# A minibinder against the putative peptidase M15

A tryptophan on one of the target's helices was the most distinctive residue of the site, which also took in neighbouring strands and loops. The target was the putative peptidase M15 from Prokaryotic dsDNA virus sp., possibly a single domain of it, and the binder was a helical protein of 80 residues. All structures and binding effects described here were computed, and only experiments could confirm them.

Target sequence: MMKYFDYSEFDQKGLKGSGKEFMNPDFLKLCDMLRERFGKPLKVNSGYRSEEYNKKIGGVSNSSHIKGLAADFAISSSADRWKFIKCCFELGITRIGIGNSFIHIDIDTDKTGKLIWDYYGSANKSKKK

Starting binder: MSKAEKAYKELMEMGEKIMDKVENLQKNPSKEEIEELKKLIEEAQKEFDKQKEFLSEDHKFIIELYLMYGEVKLKRLEAQ

The two are predicted to dock like this:
């Protein structure tokens, strides 16, 4: 099905086969198209999460990862982040979360009004920058 | 509220308006509305250039992404 990813790259840690079973097929197709357009390897930091696992790691109760509609990719350089996000826009992906060393994307239609956001807390001044 | 927080909030609001306008235009294209989107992007760019000195690098990057989104979508809409 996918040209650039194995389904297992989207597995929840410790739950083999969960990526193939629970990830939305249309979302996975978008990830494959995104990888092709981006032109460089993309490491999946997080794909599917069970409700229990999501809660354990402090995820929000309505996380798109639980629905198999989200993935976090390891991307840290400014140039790669810019190119990756441009590719997202060109493919119609408009829900994008910006982390310190990763970018979250999702196609969760139950969530509206947030297109580009960050994971930086307002009280947490980043001295790393 | 700091200058940085105020600047970021105002620019984020402009970015959100750009996204809303694009979404509406994709559903109901109009040459008049496309020109309004272009003006909104230009206004947001001008305001960003004015206020970017007060923003952190991370916040500047986020605002630049909203502006890039607007430009990418505007080019696509103008080509239709």
């Amino acid at each position: 099905m996918m040209k650039y990813f194995d389904y297992s790259e989207f597995d929840q840690k410790g739950l083999k086969g969960s990526g193939k079973e629970f990830m939305n097929p249309d979302f996975l197709k978008l990830c494959d198209m995104l990888r092709e357009r981006f032109g460089k390897p993309l490491k999946v930091n997080s794909g599917y999460r069970s409700e229990e696992y999501n809660k354990k790691i402090g995820g929000v109760s309505n996380s798109s990862h639980i629905k198999g509609l989200a993935a976090d990719f390891a991307i840290s350089s400014s140039a790669d982040r810019w190119k990756f996000i441009k590719c997202c826009f060109e493919l119609g992906i408009t829900r994008i979360g910006i982390g310190n060393s990763f970018i979250h994307i999702d196609i969760d239609t139950d969530k509206t009004g947030k297109l580009i956001w960050d994971y930086y807390g307002s009280a947490n001044k980043s001295k790393k920058k | 509220m700091s200058k940085a927080e105020k600047a970021y909030k105002e620019l984020m609001e402009m970015g959100e308006k750009i996204m809303d306008k694009v979404e509406n235009l994709q559903k109901n294209p109009s040459k008049e509305e496309i020109e309004e989107l272009k003006k909104l992007i230009e206004e947001a760019q001008k305001e960003f250039d004015k206020q970017k000195e007060f923003l952190s690098e991370d916040h500047k990057f986020i605002i630049e992404l909203y502006l890039m989104y607007g430009e990418v979508k505007l080019k696509r809409l103008e080509a239709q």

That tryptophan, Trp82, shared its helix with Ile85, Lys86, Phe89 and Glu90. The target's strands supplied Ile98 and the stretch from Leu115 to Asp118, and its loops supplied Thr94, Lys114 and Tyr120. The binder met this surface mainly through helix 3. A script chose the mutations, all in the binder, and each variant was built on and compared with the reference, the best design up to that point.

## Helix 1 and the target's strands

With p.Tyr8Ala, computed binding went down. Tyr8, on binder helix 1, had formed a hydrogen bond with the target's Asp118, and the alanine variant could not be placed on the target with confidence. Alanine lacks both the hydroxyl and the ring, so the cause may have been the missing bond or weaker packing within the binder. The starting design remained the reference.

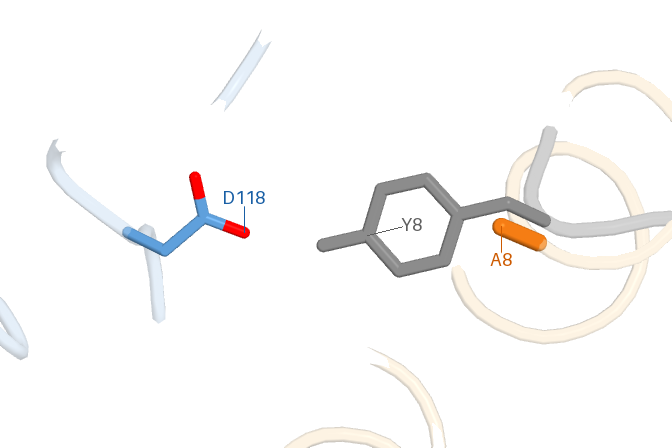
The p.Tyr8Ala mutation beside target Asp118, with the old side chain in gray, the new one in orange and target residues in blue. The close-ups each come from a single predicted structure, whose polar contacts are dashed; the description keeps to bonds found in a majority of the models.

The pair p.Ile62Trp and p.Leu65Arg sent computed binding sharply down. On helix 3, Ile62 had rested against target Ile98, while Leu65 had lain among target Trp82, Ile85, Ile98 and Ile116. No reliable pose emerged for the variant. A bulky ring could have crowded the strands, and a charge would be costly to bury among nonpolar residues, but the two effects could not be separated. Neither mutation was kept.

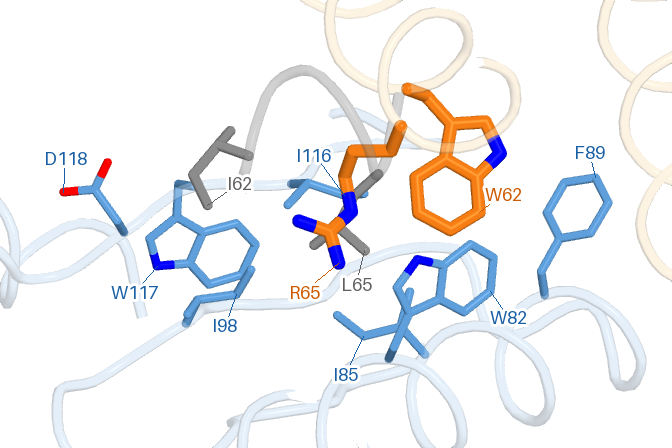
The p.Ile62Trp and p.Leu65Arg mutations with target Trp82, Ile85, Phe89, Ile98 and Ile116 to Asp118.

## The two ends of the helix 3 contact surface

Computed binding held about level after p.Asp58Glu. Near the start of helix 3, glutamate lay against the target's Tyr120 as aspartate had. The same charge on a slightly longer side chain apparently made little difference there, and the reference stayed as it was.

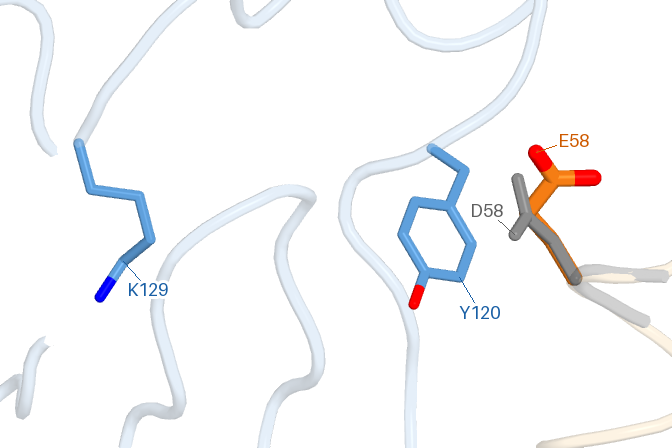
The p.Asp58Glu mutation with target Tyr120 and Lys129.

The mutation p.Tyr69Met brought computed binding far down. Binder Tyr69 had packed against target Phe89 and Thr94, whereas the methionine variant had no dependable pose. Methionine is hydrophobic but narrow and flexible, and probably could not stand in for a broad, rigid ring next to Phe89. Tyrosine was retained.

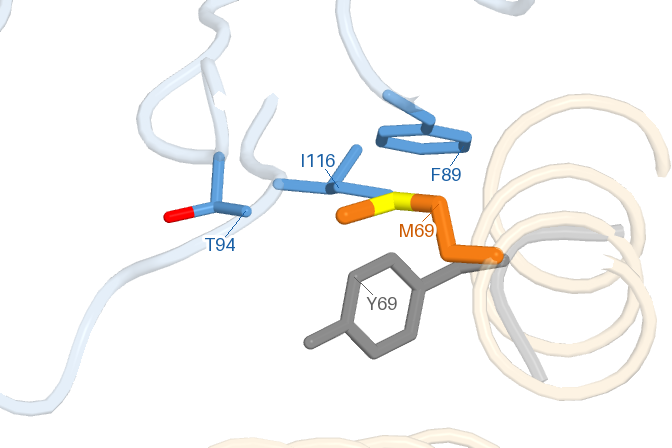
The p.Tyr69Met variant laid onto the earlier design's pose, with target Phe89, Thr94 and Ile116.

Computed binding went up with p.Arg76Met. Near the far end of helix 3, Arg76 had donated a hydrogen bond to the backbone of target Glu90, a residue that methionine only grazed. The contacts did not explain the gain, although an exposed hydrogen bond can be worth little when water competes for it. This variant became the reference.

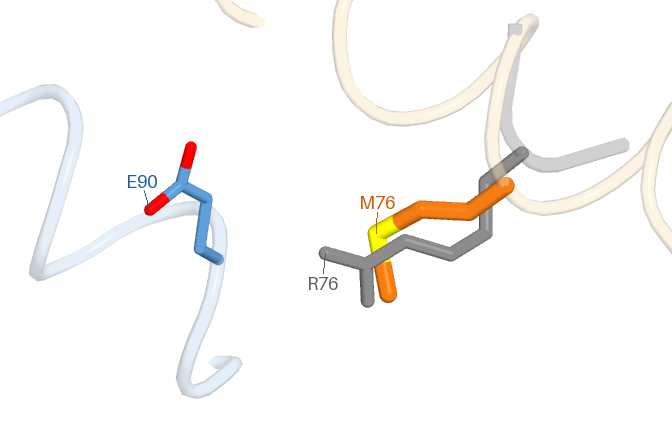
The p.Arg76Met mutation beside target Glu90.

Next, p.Asp58Asn left computed binding essentially unchanged. Asparagine kept the contact with target Tyr120, suggesting that position 58 did not need a negative charge. Elsewhere, binder Val72 lost touch with target Glu90 at no evident cost. The variant was not adopted.

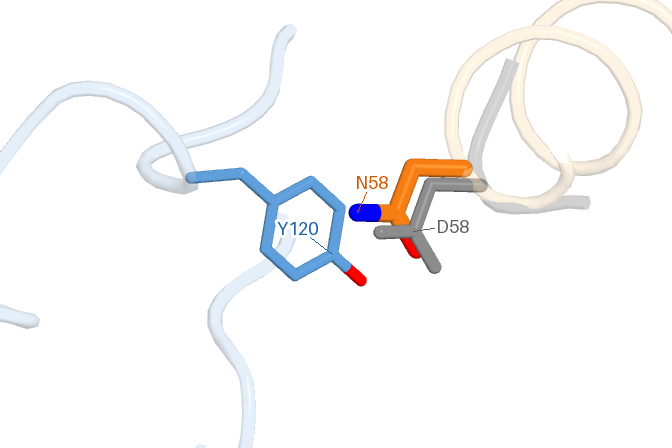
The p.Asp58Asn mutation beside target Tyr120.

## Facing the target's helix

For p.Glu64Gln, computed binding went down. Glutamine at this helix 3 position packed against target Trp82 just as glutamate had. Binder Val72 again parted from target Glu90, but that had been harmless in the previous variant. The contacts therefore gave no clear reason, though the negative charge may have suited a target helix bearing Arg81 and Lys86. Glu64 stayed.

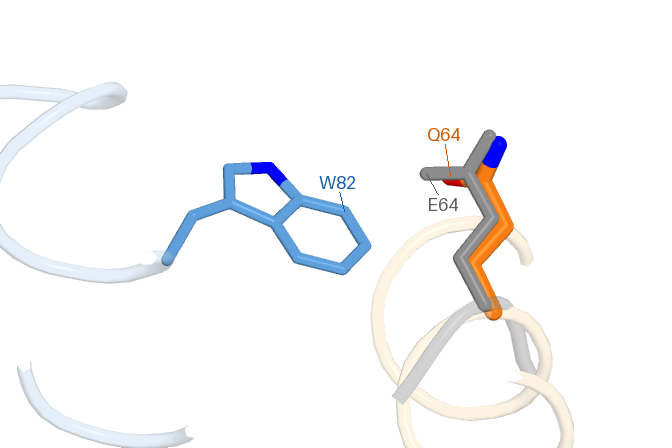
The p.Glu64Gln mutation beside target Trp82.

A steep fall in computed binding followed p.Val72Gln. In the reference, binder Val72 had sat against target Lys86 and Glu90; with glutamine, the complex could not be modelled confidently. A compact nonpolar group can nestle against the carbon stems of charged residues, and a longer, polar one may not have fitted. The mutation was dropped.

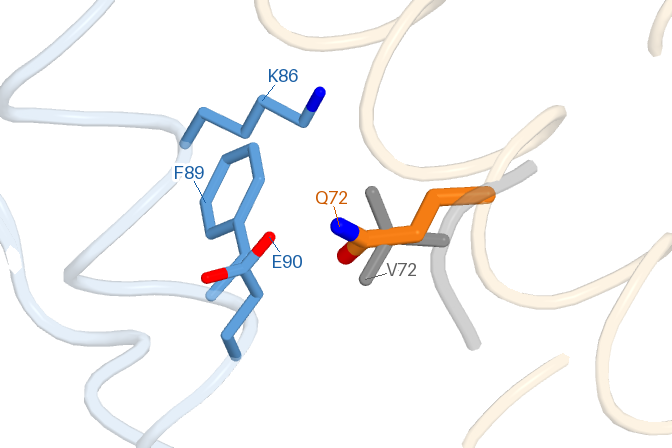
The p.Val72Gln mutation with target Lys86, Phe89 and Glu90.

The p.Met68Glu variant took computed binding down as well. Binder Met68 had stretched across target Trp82, Ile85, Lys86 and Phe89, and its replacement left the pose uncertain. Although Lys86 offered a possible partner for a carboxylate, the patch was mostly hydrophobic and probably disfavoured the charge. The reference kept its methionine.

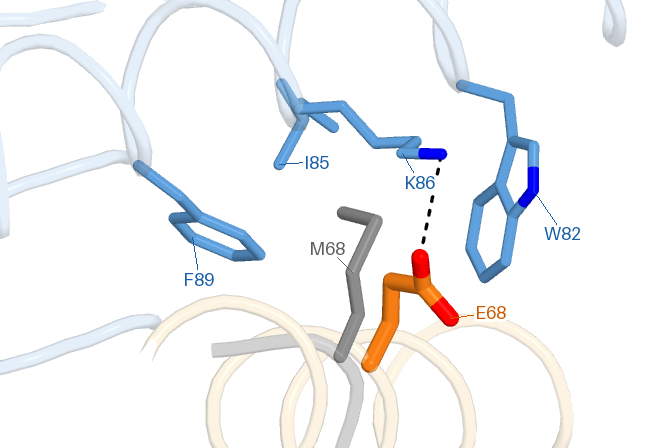
The p.Met68Glu mutation with target Trp82, Ile85, Lys86 and Phe89.

## Around the target's Asp118 and Ile98

Together, p.Asp58Asn and p.His59Lys pushed computed binding up. Binder Asn58 still lay against target Tyr120. His59 had made no steady contact, but Lys59 formed a salt bridge with target Asp118. Binder Ile62 also gained contact with Asp118, while Val72 lost its contact with target Glu90. Because p.Asp58Asn alone had been neutral on the same reference, the lysine and its complementary charge were the likely source of the gain, though lysine was never tried alone. Both mutations were carried forward.

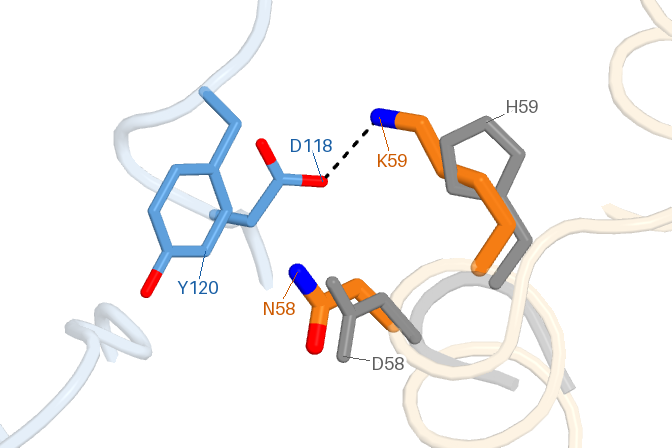
The p.Asp58Asn and p.His59Lys mutations with target Asp118 and Tyr120.

With p.Phe61Tyr, computed binding went up by a large margin. Phe61 on helix 3 had touched target Arg81, Trp82, Ile85 and Ile98, whereas tyrosine packed only against Trp82 and Ile98. Its hydroxyl may have suited a partly exposed position while the ring preserved the hydrophobic packing. No new hydrogen bond to the target appeared, however, and the contacts did not account for so large an effect. Tyr61 entered the reference.

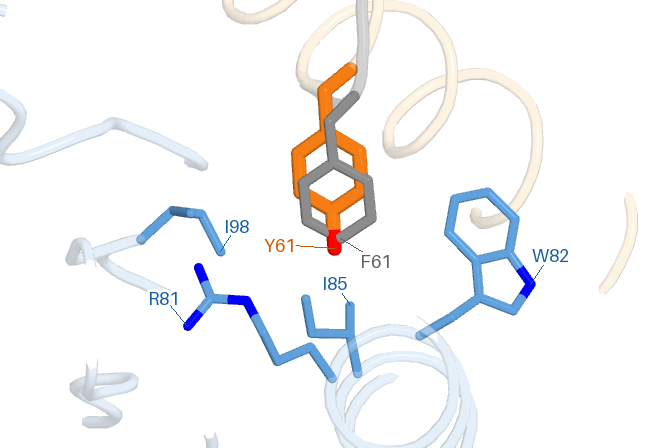
The p.Phe61Tyr mutation with target Arg81, Trp82, Ile85 and Ile98.

## Helix 1 away from the contact surface

Computed binding also went up with p.Glu16Ser. Neither glutamate nor serine at this helix 1 position touched the target steadily, so any effect was presumably indirect, perhaps through the binder's overall charge or the way its helices sat together. The variant became the new reference.

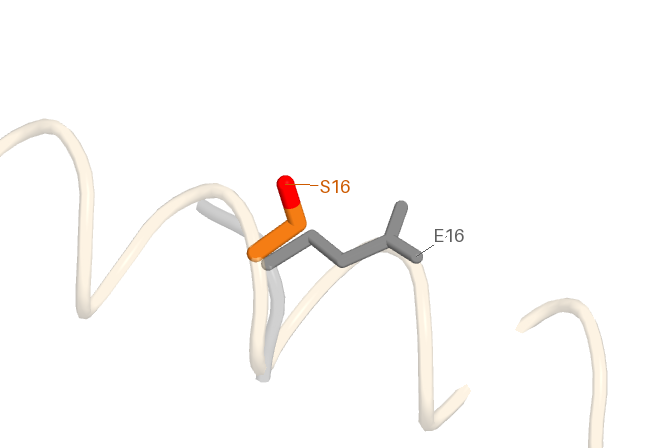
The p.Glu16Ser mutation, with no target residue close enough to be drawn.

## Helix 3 against the strands and Phe89

The mutation p.Ile62Val made no appreciable difference to computed binding. In the reference, binder Ile62 packed against target Ile98, Ile116, Trp117 and Asp118; the shorter valine reached only Ile116. A branched, nonpolar side chain against Ile116 thus seemed sufficient. Isoleucine stayed in the reference.

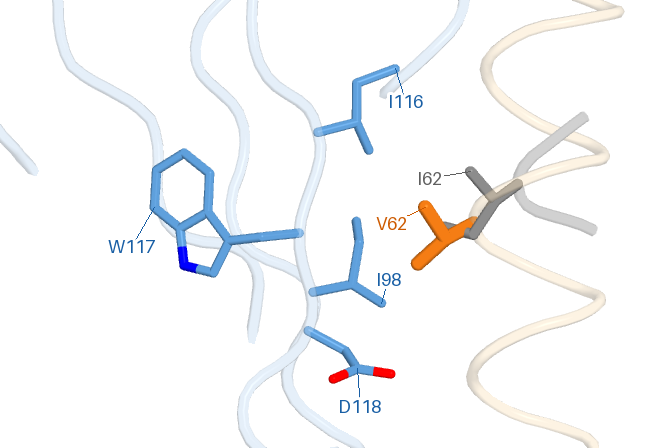
The p.Ile62Val mutation with target Ile98, Ile116, Trp117 and Asp118.

When p.Tyr69Met was tried on the current reference, computed binding went down steeply. The binder's tyrosine had still been lying against target Phe89 and Thr94, and methionine once more yielded no trustworthy pose. The gains made elsewhere evidently did not make up for losing the ring, and the mutation was discarded.

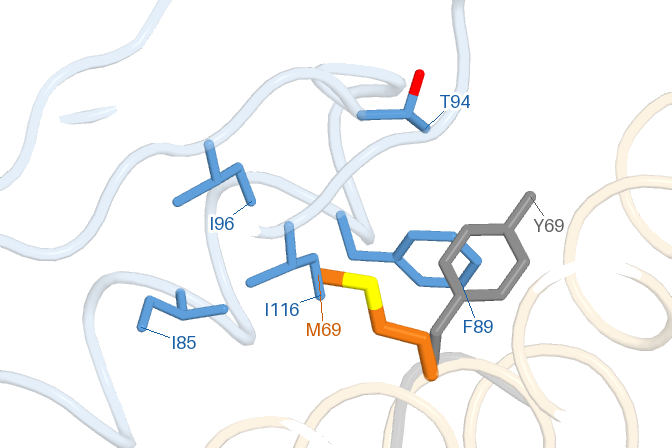
The p.Tyr69Met mutation with target Ile85, Phe89, Thr94, Ile96 and Ile116.

Combining p.Tyr69Met with p.Lys73Arg likewise drove computed binding far down. This time a pose was obtained, in which binder Met69 touched target Phe89 but no longer Thr94. Binder Lys73 had been hydrogen-bonded to the Phe89 backbone, while arginine merely brushed target Phe89, Glu90 and Gly92. Binder Val72 picked up contacts with Phe89 and Glu90. Since p.Tyr69Met alone had caused a large drop, arginine's own effect was unclear, beyond failing to rescue it. Neither mutation was kept.

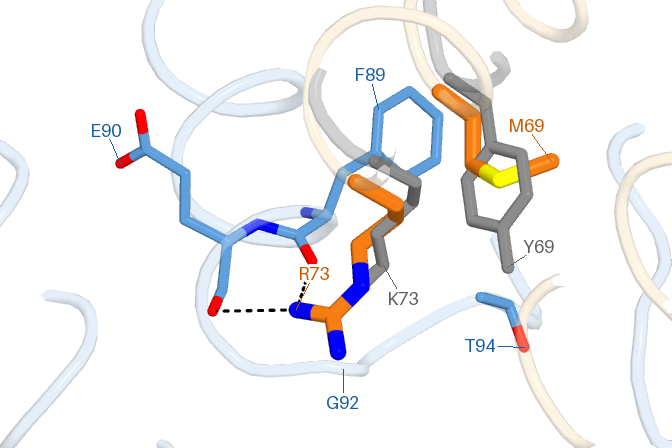
The p.Tyr69Met and p.Lys73Arg mutations with target Phe89, Glu90, Gly92 and Thr94.

Computed binding went down heavily with p.Ile62Phe. Phenylalanine touched the same target residues as isoleucine, but its neighbours changed. Binder Lys59 lost the salt bridge to target Asp118, and binder Tyr61 and Leu65 both came away from target Ile98. New contacts, a hydrogen bond from binder Asn58 to Asp118 and packing of binder Val72 on target Glu90, did not compensate. The larger ring probably wedged helix 3 off its seat, and the reference was unchanged.

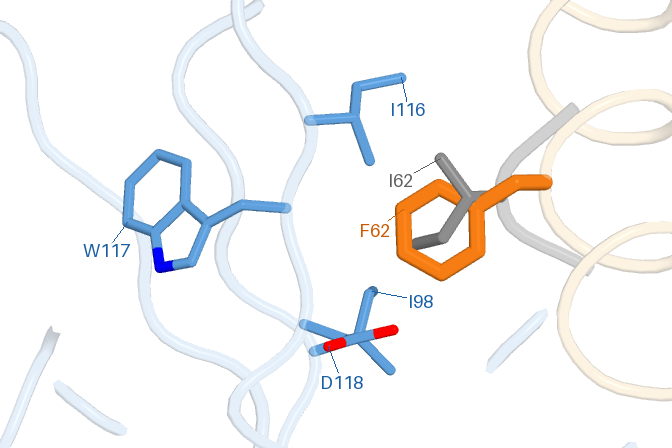
The p.Ile62Phe mutation with target Ile98, Ile116, Trp117 and Asp118.

With p.Ile62Thr, computed binding went far down. Where isoleucine had packed against the strands, threonine made only glancing contact with target Ile116 and Asp118. Threonine is about the size of the tolerated valine, with a hydroxyl in place of a methyl group, so polarity was the more likely problem. Ile62 was retained.

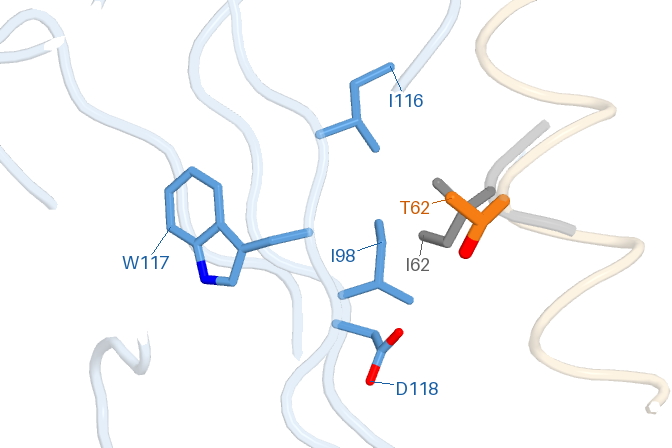
The p.Ile62Thr mutation with target Ile98, Ile116, Trp117 and Asp118.

## The resulting complex

The best design overall was the reference established by p.Glu16Ser, which also carried p.Asp58Asn, p.His59Lys, p.Phe61Tyr and p.Arg76Met. Its computed binding was far above that of the starting design, and its interface was predicted with confidence.

Final binder: MSKAEKAYKELMEMGSKIMDKVENLQKNPSKEEIEELKKLIEEAQKEFDKQKEFLSENKKYIIELYLMYGEVKLKMLEAQ

On helix 1, Met19 had moved from target Leu115 to Thr94 and Lys114, and Asp20 and Glu23 formed salt bridges with Lys114. Binder Tyr8 was still present, but its hydrogen bond to target Asp118 was no longer seen.

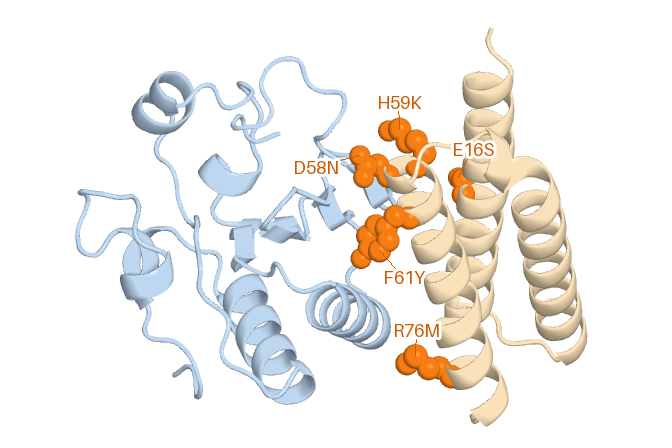
The whole final complex, with the target in pale blue, the binder in pale orange and side chains that differ from the start as orange spheres.

## What this target wanted from a binder

The predictions favoured a helix with a hydrophobic face laid across target Trp82, Ile85, Phe89, Ile98 and Ile116. On the binder, that meant tyrosine at 61, isoleucine or valine at 62, methionine at 68, tyrosine at 69 and a compact valine at 72. Leu65 sat in the middle of this face, although it was never mutated alone.

Around that core, the predictions favoured lysine at binder position 59 opposite target Asp118, glutamate at 64, methionine over arginine at 76, serine over glutamate at 16 and, in the starting design, tyrosine over alanine at 8. Position 58 accepted aspartate, glutamate or asparagine. Binder Tyr66 and Lys73 bonded to the backbone of target Ile116 and Phe89, respectively, but neither their contributions nor those of the helix 1 salt bridges were isolated.

The changes to avoid, by these predictions, were charged or polar side chains in the hydrophobic face, a bulky ring at 62 and the loss of the ring at 69. Fit and polarity appeared to matter more than how many target residues a side chain touched.